# Mutating a minibinder against a putative NAD(P)H nitroreductase

The target was a putative NAD(P)H nitroreductase from a Porticoccaceae bacterium.

Target sequence: MMSKEFIKVMGNRQSFSRLFDPPPDTKLMKDILVASLRSPDHMGLRPYRFILISGEQRNKLGELFAEHKLDISVDENPEISHVAKQKAFRAPLIIVGIVSFQENQRVPRWEQKIAAAGVIHNIGLGVYASGFGSIWRTGDFASSDIVRKGLKVNSNEEIIGFLYVGSRPEKQRKLKPAAIDDFFSYWSD

Starting binder sequence: SKEAYELLEEYASDGMSAEDYRQARIFILFSANGLMDGDDFDDFLEPFEDSESADLFYRLVKIFYG

Co-folded model of the target and the binder:
Amino acid sequence: MMSKEFIKVMGNRQSFSRLFDPPPDTKLMKDILVASLRSPDHMGLRPYRFILISGEQRNKLGELFAEHKLDISVDENPEISHVAKQKAFRAPLIIVGIVSFQENQRVPRWEQKIAAAGVIHNIGLGVYASGFGSIWRTGDFASSDIVRKGLKVNSNEEIIGFLYVGSRPEKQRKLKPAAIDDFFSYWSD
Amino acid sequence: SKEAYELLEEYASDGMSAEDYRQARIFILFSANGLMDGDDFDDFLEPFEDSESADLFYRLVKIFYG
């Protein structure tokens, strides 16, 4: 019975680009975050950290987004700044995922990035299972020197994305089932 | 970008929601300034799937990106 419920959550999970107040309350969010750290992590390195941004602090993130877009733009139209800033307000809660690489002879960097990504994926599952919604975004903000510096991302670290979290709309998309044979096969011949 | 704005006004003259008009104009602005990344495309194209303006956005994509 419990396994069928979990598999249904995995199969029904979807991203929501429109996210509203409120986010999960503090107690629920703590439970989700604690559980998310069960992501497989070779040698138990825990090569990650996460920044939670909400409320008025989203203004500062929005300014970094705006500064980045203006820096790469052909012209200085103030509407570019405004639109970029609004991306920090997609949701009431933003979780910045950061892989914090550690030197280890047995654990290459790509495995460490996978461990960090697993945590973000687990957060998304927990958020969805709790009746809330999320969407994991990347784009050029994740590789922006301006954004990295503003978030105090170190030279041995990378932003792996921004998880936007909030209340989801009542209507969910109809999911298109994938044909499992397109992706899974038994090894033979 | 002049071609893209003229196309937008053509659709607007046939009746277009204010929100669709605003989104299309911003799409043109970002595209003309080389600002569109995958995250930006997701923001603009996902809401269009069921929009009455979906044809416009496909044509704008053709203008800027082939």

All structures and rankings here came from computed models of the complex, and nothing was measured.

## Candidate 1: L29Y and L35D

Binder L29, on helix 2, lay against target N77, E79 and I80. L35, in the following loop, touched target K69, I72, S73 and I80, and its backbone hydrogen-bonded to K69.

The candidate ranked far lower than the starting design, which remained the incumbent. No reliable binding mode emerged. A carboxylate beside the target's isoleucines was plausibly costly, though the bulkier tyrosine may also have interfered.

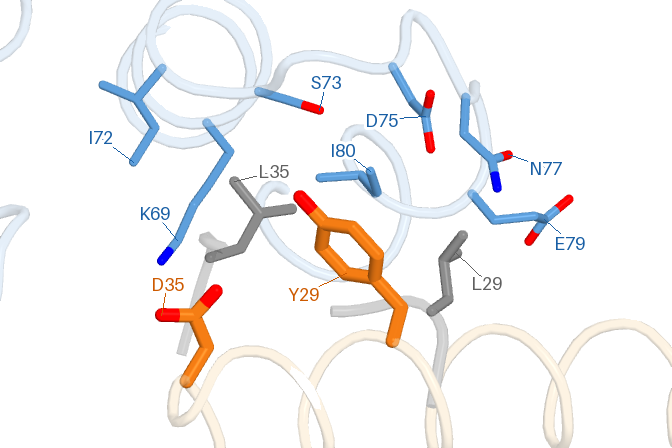
L29Y and L35D near target K69, I72, E79 and I80, with old side chains in gray, new ones in orange and target residues in blue. Throughout, dashed lines are the polar contacts of just the one model drawn; the text counts only contacts that most of the models share.

## Candidate 2: D40Y and P47H

On binder helix 3, D40 formed salt bridges with target K69 and K87, while P47 had no consistent partner.

This pair ranked higher and became the incumbent. Y40 rested against both lysines and reached target F141, and H47 stayed out of the interface. Binder D39 gained packing against target K87, while binder L29 and F30 lost it against target N77 and I80, respectively. Lysine has a long hydrocarbon stem, so a ring covering those stems and a phenylalanine may have been worth more than the salt bridges. That made Y40 the likelier contributor, although it was not tested alone.

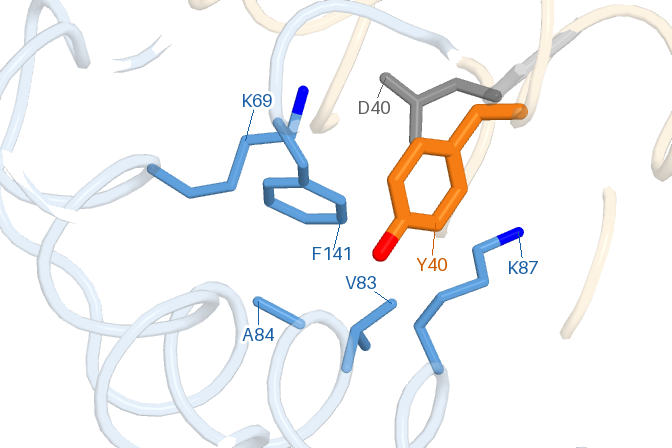
D40Y among target K69, K87 and F141.

## Candidate 3: R25H and I26Y

Binder R25 made a salt bridge with target E79, and its helix 2 neighbor I26 touched target V83.

The mutations ranked lower than the incumbent and were dropped. H25 hydrogen-bonded to E79, and Y26 still met V83. Trading a charged pair for a bond from a shorter, mostly neutral histidine probably hurt, and the tyrosine found no new partner to compensate.

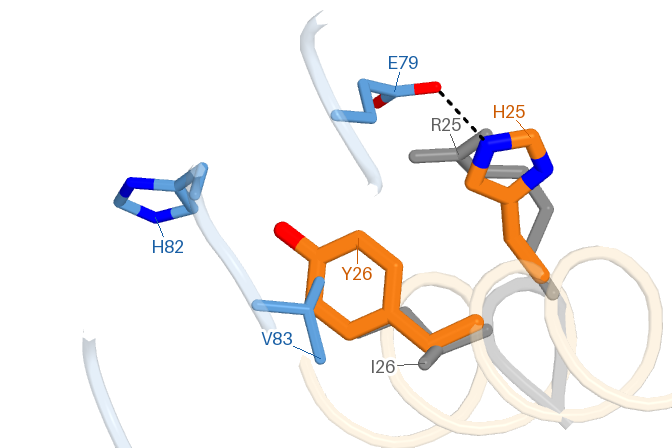
R25H and I26Y beside target E79, H82 and V83.

## Candidate 4: N33W and D37Y

Binder N33 hydrogen-bonded to target S73 and the backbone of V74 and D75. Binder D37 paired with target K69, lay against G139 and D140, and bonded to the D140 backbone despite their like charges.

With both made aromatic, the design ranked far lower and could not be placed on the target with confidence. Small polar groups can approach a backbone closely, and large rings probably could not reproduce that fit.

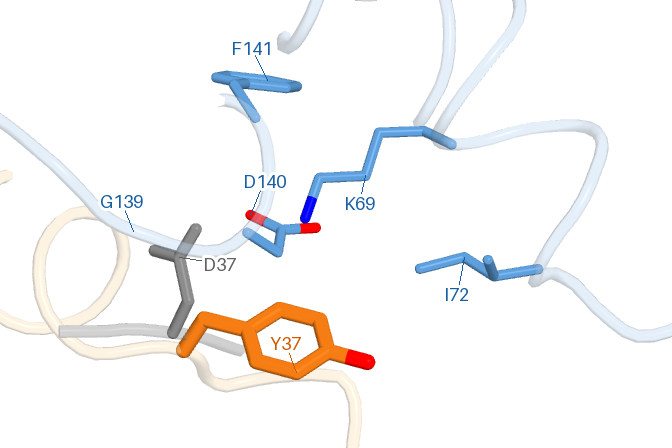
D37Y near target K69, G139 and D140.

## Candidate 5: N33E, L35F and Y40F

In the incumbent, N33 bonded to the target's S73–D75 loop, L35 sat among target K69, I72, S73 and I80, and Y40 covered target K69, K87 and F141.

A much lower ranking followed, with no dependable complex to inspect. Extra charge near target D75, crowding at binder position 35 and loss of the tyrosine hydroxyl were all possible causes.

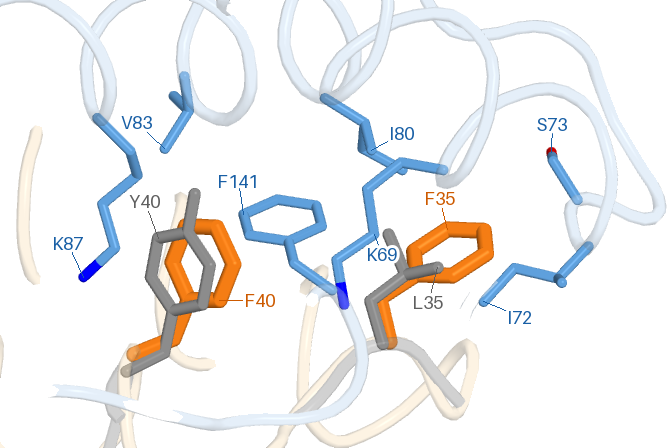
L35F and Y40F with target K69, I72, I80, K87 and F141.

## Candidate 6: D39N, Y40E and H47Y

Binder D39 formed salt bridges with target K87, R90 and R137. Y40 lay on target K69, K87 and F141, and H47 had no regular contact.

This candidate fell far below the incumbent. N39 touched target R137, T138 and G139 and hydrogen-bonded to T138, but its salt bridges were gone. E40 paired with target K69 and K87, binder D37 lost its bridge to K69, and Y47 remained unengaged. A neutral amide seemed a poor substitute facing such a basic patch, though the ring at position 40 was lost too.

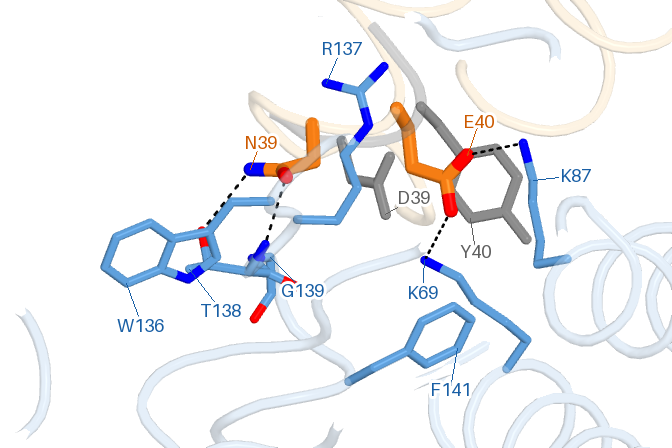
D39N and Y40E near target K69, K87, R137 and T138.

## Candidate 7: D39F and Y40D

These mutations replaced binder D39, the partner of target K87, R90 and R137, and returned Y40, which reached target F141, to aspartate.

The result ranked lower. F39 kept a backbone hydrogen bond to target R137 and lay along R137–G139. D40 regained its lysine salt bridges but sat near the target's own D140, and binder D37 again lost its bridge to target K69. The incumbent's order, acid then ring, apparently matched this surface better than the reverse.

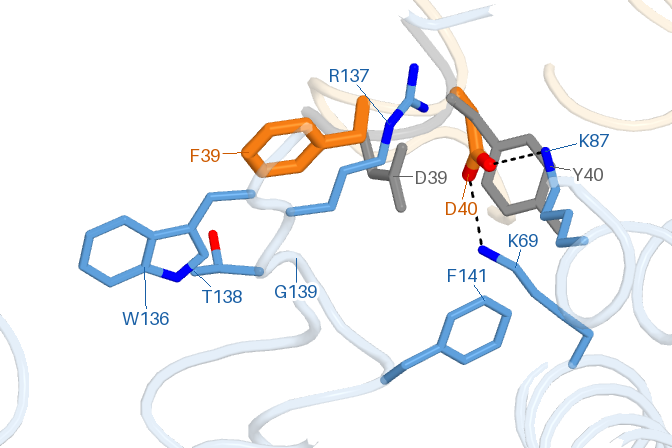
D39F and Y40D beside target K69, K87, R137 and F141.

## Candidate 8: L29Q and Y40W

Binder L29 leaned on target E79 and I80, while Y40 occupied the space by target K69, K87 and F141.

The ranking dropped steeply, and the predicted arrangement was too uncertain to interpret. Glutamine may have weakened a hydrophobic contact, or tryptophan may have been too large for the tyrosine's place.

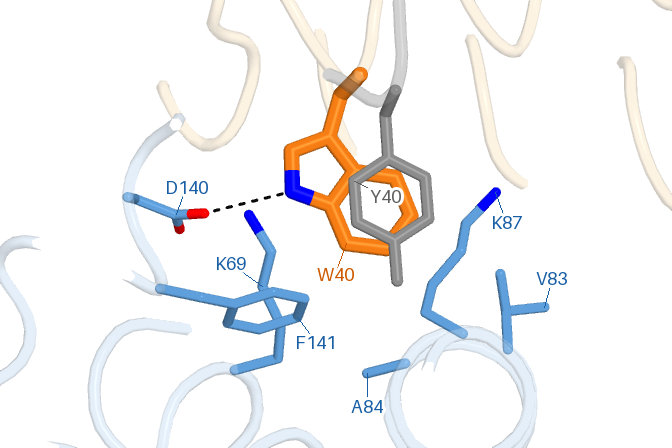
Y40W among target K69, K87 and F141.

## Candidate 9: N33D, L35E and D43E

Binder N33 bonded to the target's S73–D75 loop, L35 touched target I72 and I80, and D43 formed salt bridges with target K87, R90 and R137.

Together these ranked far lower, without a credible docked structure. Aspartate lacks asparagine's side-chain hydrogen-bond donor, and glutamate at position 35 brought charge to a largely nonpolar site. Either could have explained the drop, leaving the effect of D43E unknown.

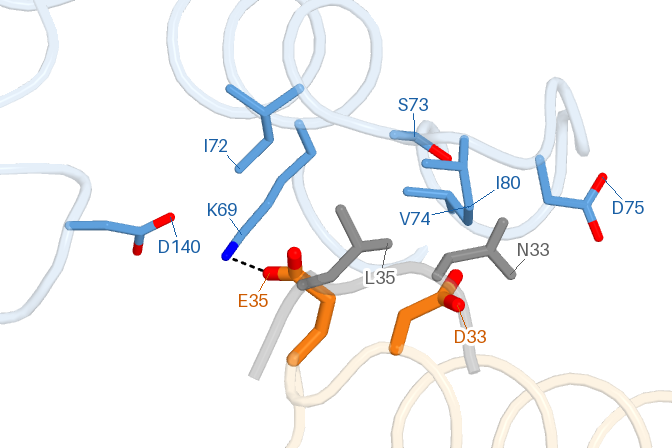
N33D and L35E near target I72, S73, D75 and I80.

## Candidate 10: S13A and L35V

S13, on binder helix 1, made no lasting contact. L35 touched target K69, I72, S73 and I80.

The pair ranked higher and was carried forward as the new incumbent. V35 retained all of leucine's partners and the backbone bond to K69, while A13 stayed off the target. Binder F30 regained target I80, and binder D39 lost its packing against target K87. The compact valine may have let the loop settle better, or alanine may have stabilized helix 1, but the contacts did not clearly explain the gain.

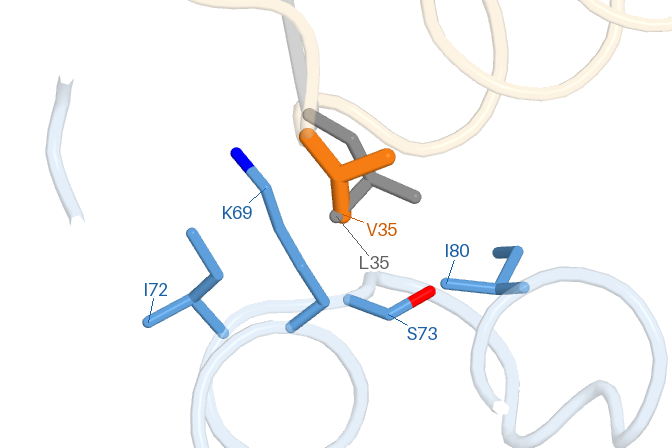
L35V among target K69, I72, S73 and I80.

## Candidate 11: F30R and D43A

Binder F30 covered target I80 and V83, and D43 paired with target K87, R90 and R137.

This version ranked far below the incumbent and had no trustworthy placement. It put a charge against a hydrophobic patch and removed one from a basic patch, so both sides of the interface probably suffered.

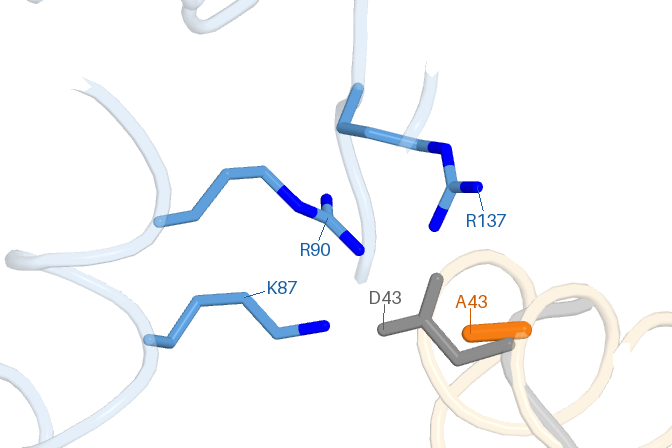
D43A near target K87, R90 and R137, with the variant overlaid on the earlier design's pose.

## Candidate 12: D14G, R22Y and D42E

Binder D14 and R22 had no persistent target partners, and D42 only grazed target R137.

The candidate ranked higher, and all three mutations passed into the incumbent. Y22 brushed target E79, V83 and Q86, E42 remained marginal at R137, and G14 was unengaged. Binder I26 gained contact with target E79, and binder L29 recovered target N77. Tyrosine at the rim may have helped seat helix 2, but these light contacts could not establish which mutation mattered.

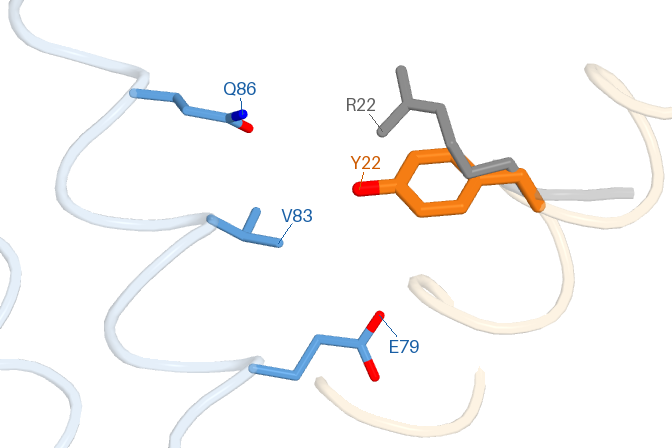
R22Y beside target E79, V83 and Q86.

## Candidate 13: V35A and Y40D

Binder V35 sat against target K69, I72, S73 and I80, and Y40 against target K69, K87 and F141.

Shrinking both lowered the ranking. A35 kept its backbone bond but packed only against I80, and D40 paired with the lysines. Binder N33 lost its bond to target S73, while binder D39 lost its bridge to target K87 and its backbone bond to R137. Less nonpolar bulk appeared to loosen the neighboring polar contacts as well.

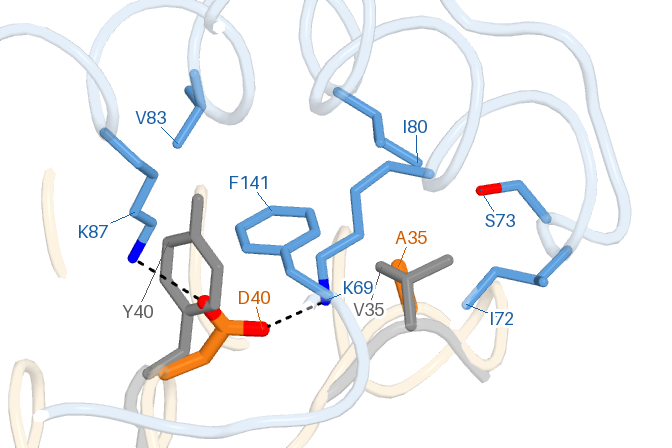
V35A and Y40D with target K69, I72, I80, K87 and F141.

## Candidate 14: R25H and N33A

Binder R25 paired with target E79. N33 bonded to the target's S73–D75 loop and also touched I80.

The incumbent stayed, as this pair ranked lower. H25 again made a hydrogen bond in place of the salt bridge. A33 kept only the backbone-to-backbone bond with target V74, and binder V35 lost target I80. Since R25H had already appeared in a lower-ranked candidate, the cost of removing the amide was plausible but uncertain.

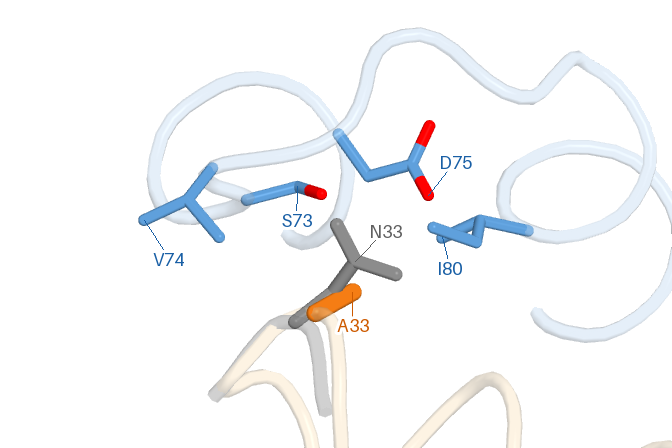
N33A beside target S73, V74, D75 and I80.

## Candidate 15: F30L and N33E

Binder F30 rested on target I80 and V83, a helical turn from N33 and its bonds to the target's S73–D75 loop.

These mutations ranked much lower. L30 only skimmed V83. E33 bonded to the backbone of target V74 and D75, but lost S73 and brought its charge near the D75 carboxylate. Binder Y40 gained target V83, while binder I26 and V35 lost packing against target E79 and K69, respectively. Charge repulsion and thinner hydrophobic coverage were the likely causes.

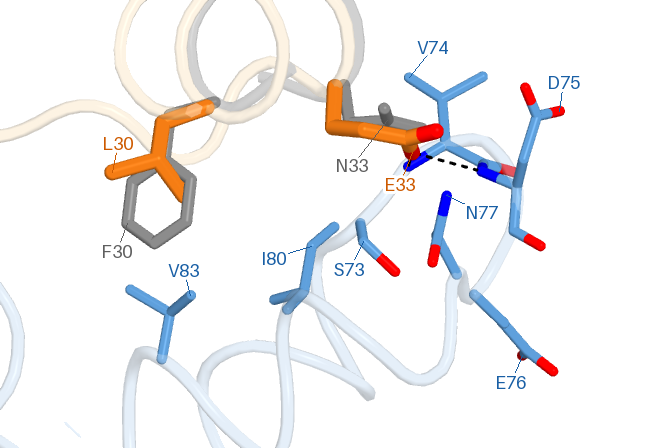
F30L and N33E near target S73, D75, I80 and V83.

## Candidate 16: D37V, D39F and D43L

Binder D37 formed a salt bridge with target K69, while D39 and D43 shared target K87, R90 and R137.

The hydrophobic replacements ranked far lower and yielded no convincing complex. Removing these acids presumably left the target's basic residues without the countercharges that had helped orient helix 3.

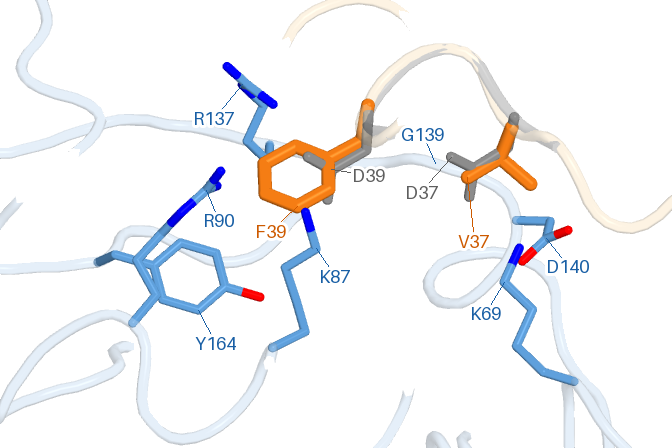
D37V and D39F near target K69, K87, R90 and R137, with the variant superimposed on the earlier design's pose.

## Candidate 17: R25Y and V35Y

Binder R25 reached target E79, and V35 was tucked among target K69, I72, S73 and I80.

The double tyrosine landed far lower in the ranking, its position on the target unresolved. As with phenylalanine earlier, a ring at position 35 may have been too large, although the E79 salt bridge was sacrificed too.

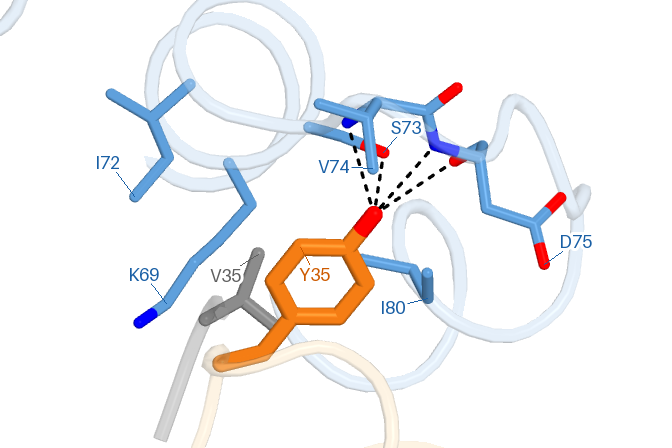
V35Y among target K69, I72, S73 and I80.

## Candidate 18: I26V, Y40D and L45R

Binder I26 touched target E79 and V83, Y40 lay on target K69, K87 and F141, and L45 had no stable contact.

This combination ranked lower. V26 reached only V83, and R45 found no partner. D40 paired with the lysines, while binder D39 lost its bridge to target K87 and its backbone bond to R137. Candidate 13 had shown the same losses, suggesting that Y40 helped position its neighbor.

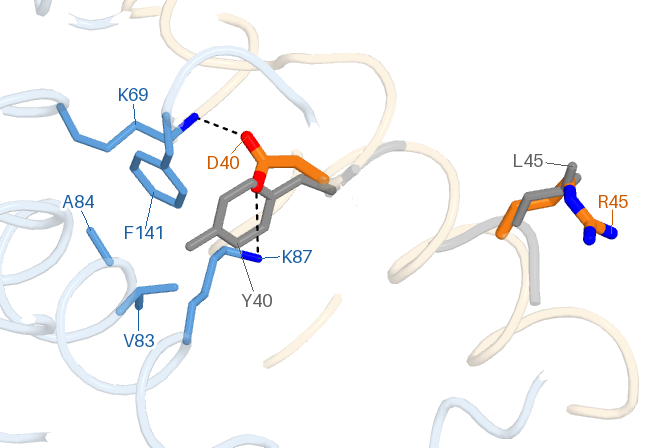
Y40D and L45R with target K69, K87 and F141.

## The final design

Candidate 12 was the best overall and ranked far higher than the start, with a confidently predicted interface. It carried S13A, D14G, R22Y, L35V, D40Y, D42E and P47H, and its unchanged E46 also hydrogen-bonded to target S17.

Final binder sequence: SKEAYELLEEYAAGGMSAEDYYQARIFILFSANGVMDGDYFEDFLEHFEDSESADLFYRLVKIFYG

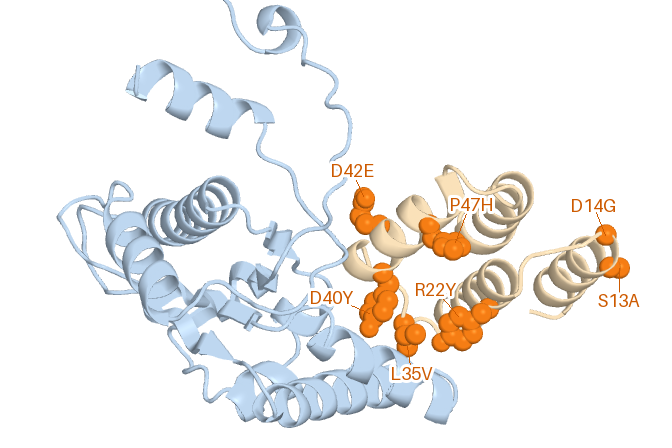
The whole final complex, with the target in pale blue, the binder in pale orange and side chains that differ from the start as orange spheres.

## What this target wants from a binder

Mutations always came in groups, so preferences at single positions remained inferences. On binder helix 2, the predictions favored hydrophobic I26, L29 and F30 over the target surface around I80 and V83, with R25 facing target E79 and a neutral amide, N33, against the target's S73–D75 loop. Position 35 did best with a medium aliphatic side chain, valine or leucine, beside target I72 and I80.

Further along, the predictions favored acids at binder positions 37, 39 and 43, opposite target K69, K87, R90 and R137. Position 40 was the exception, where designs with tyrosine across the lysines and target F141 ranked above those with an acid.

The models argued against stripping the acids at 37, 39 and 43, putting acids or rings at 33 or 35, replacing R25, L29 or F30 with the residues tried, and shrinking 33 or 35 to alanine. Positions at or beyond the rim (13, 14, 22, 42 and 47) accepted change more readily.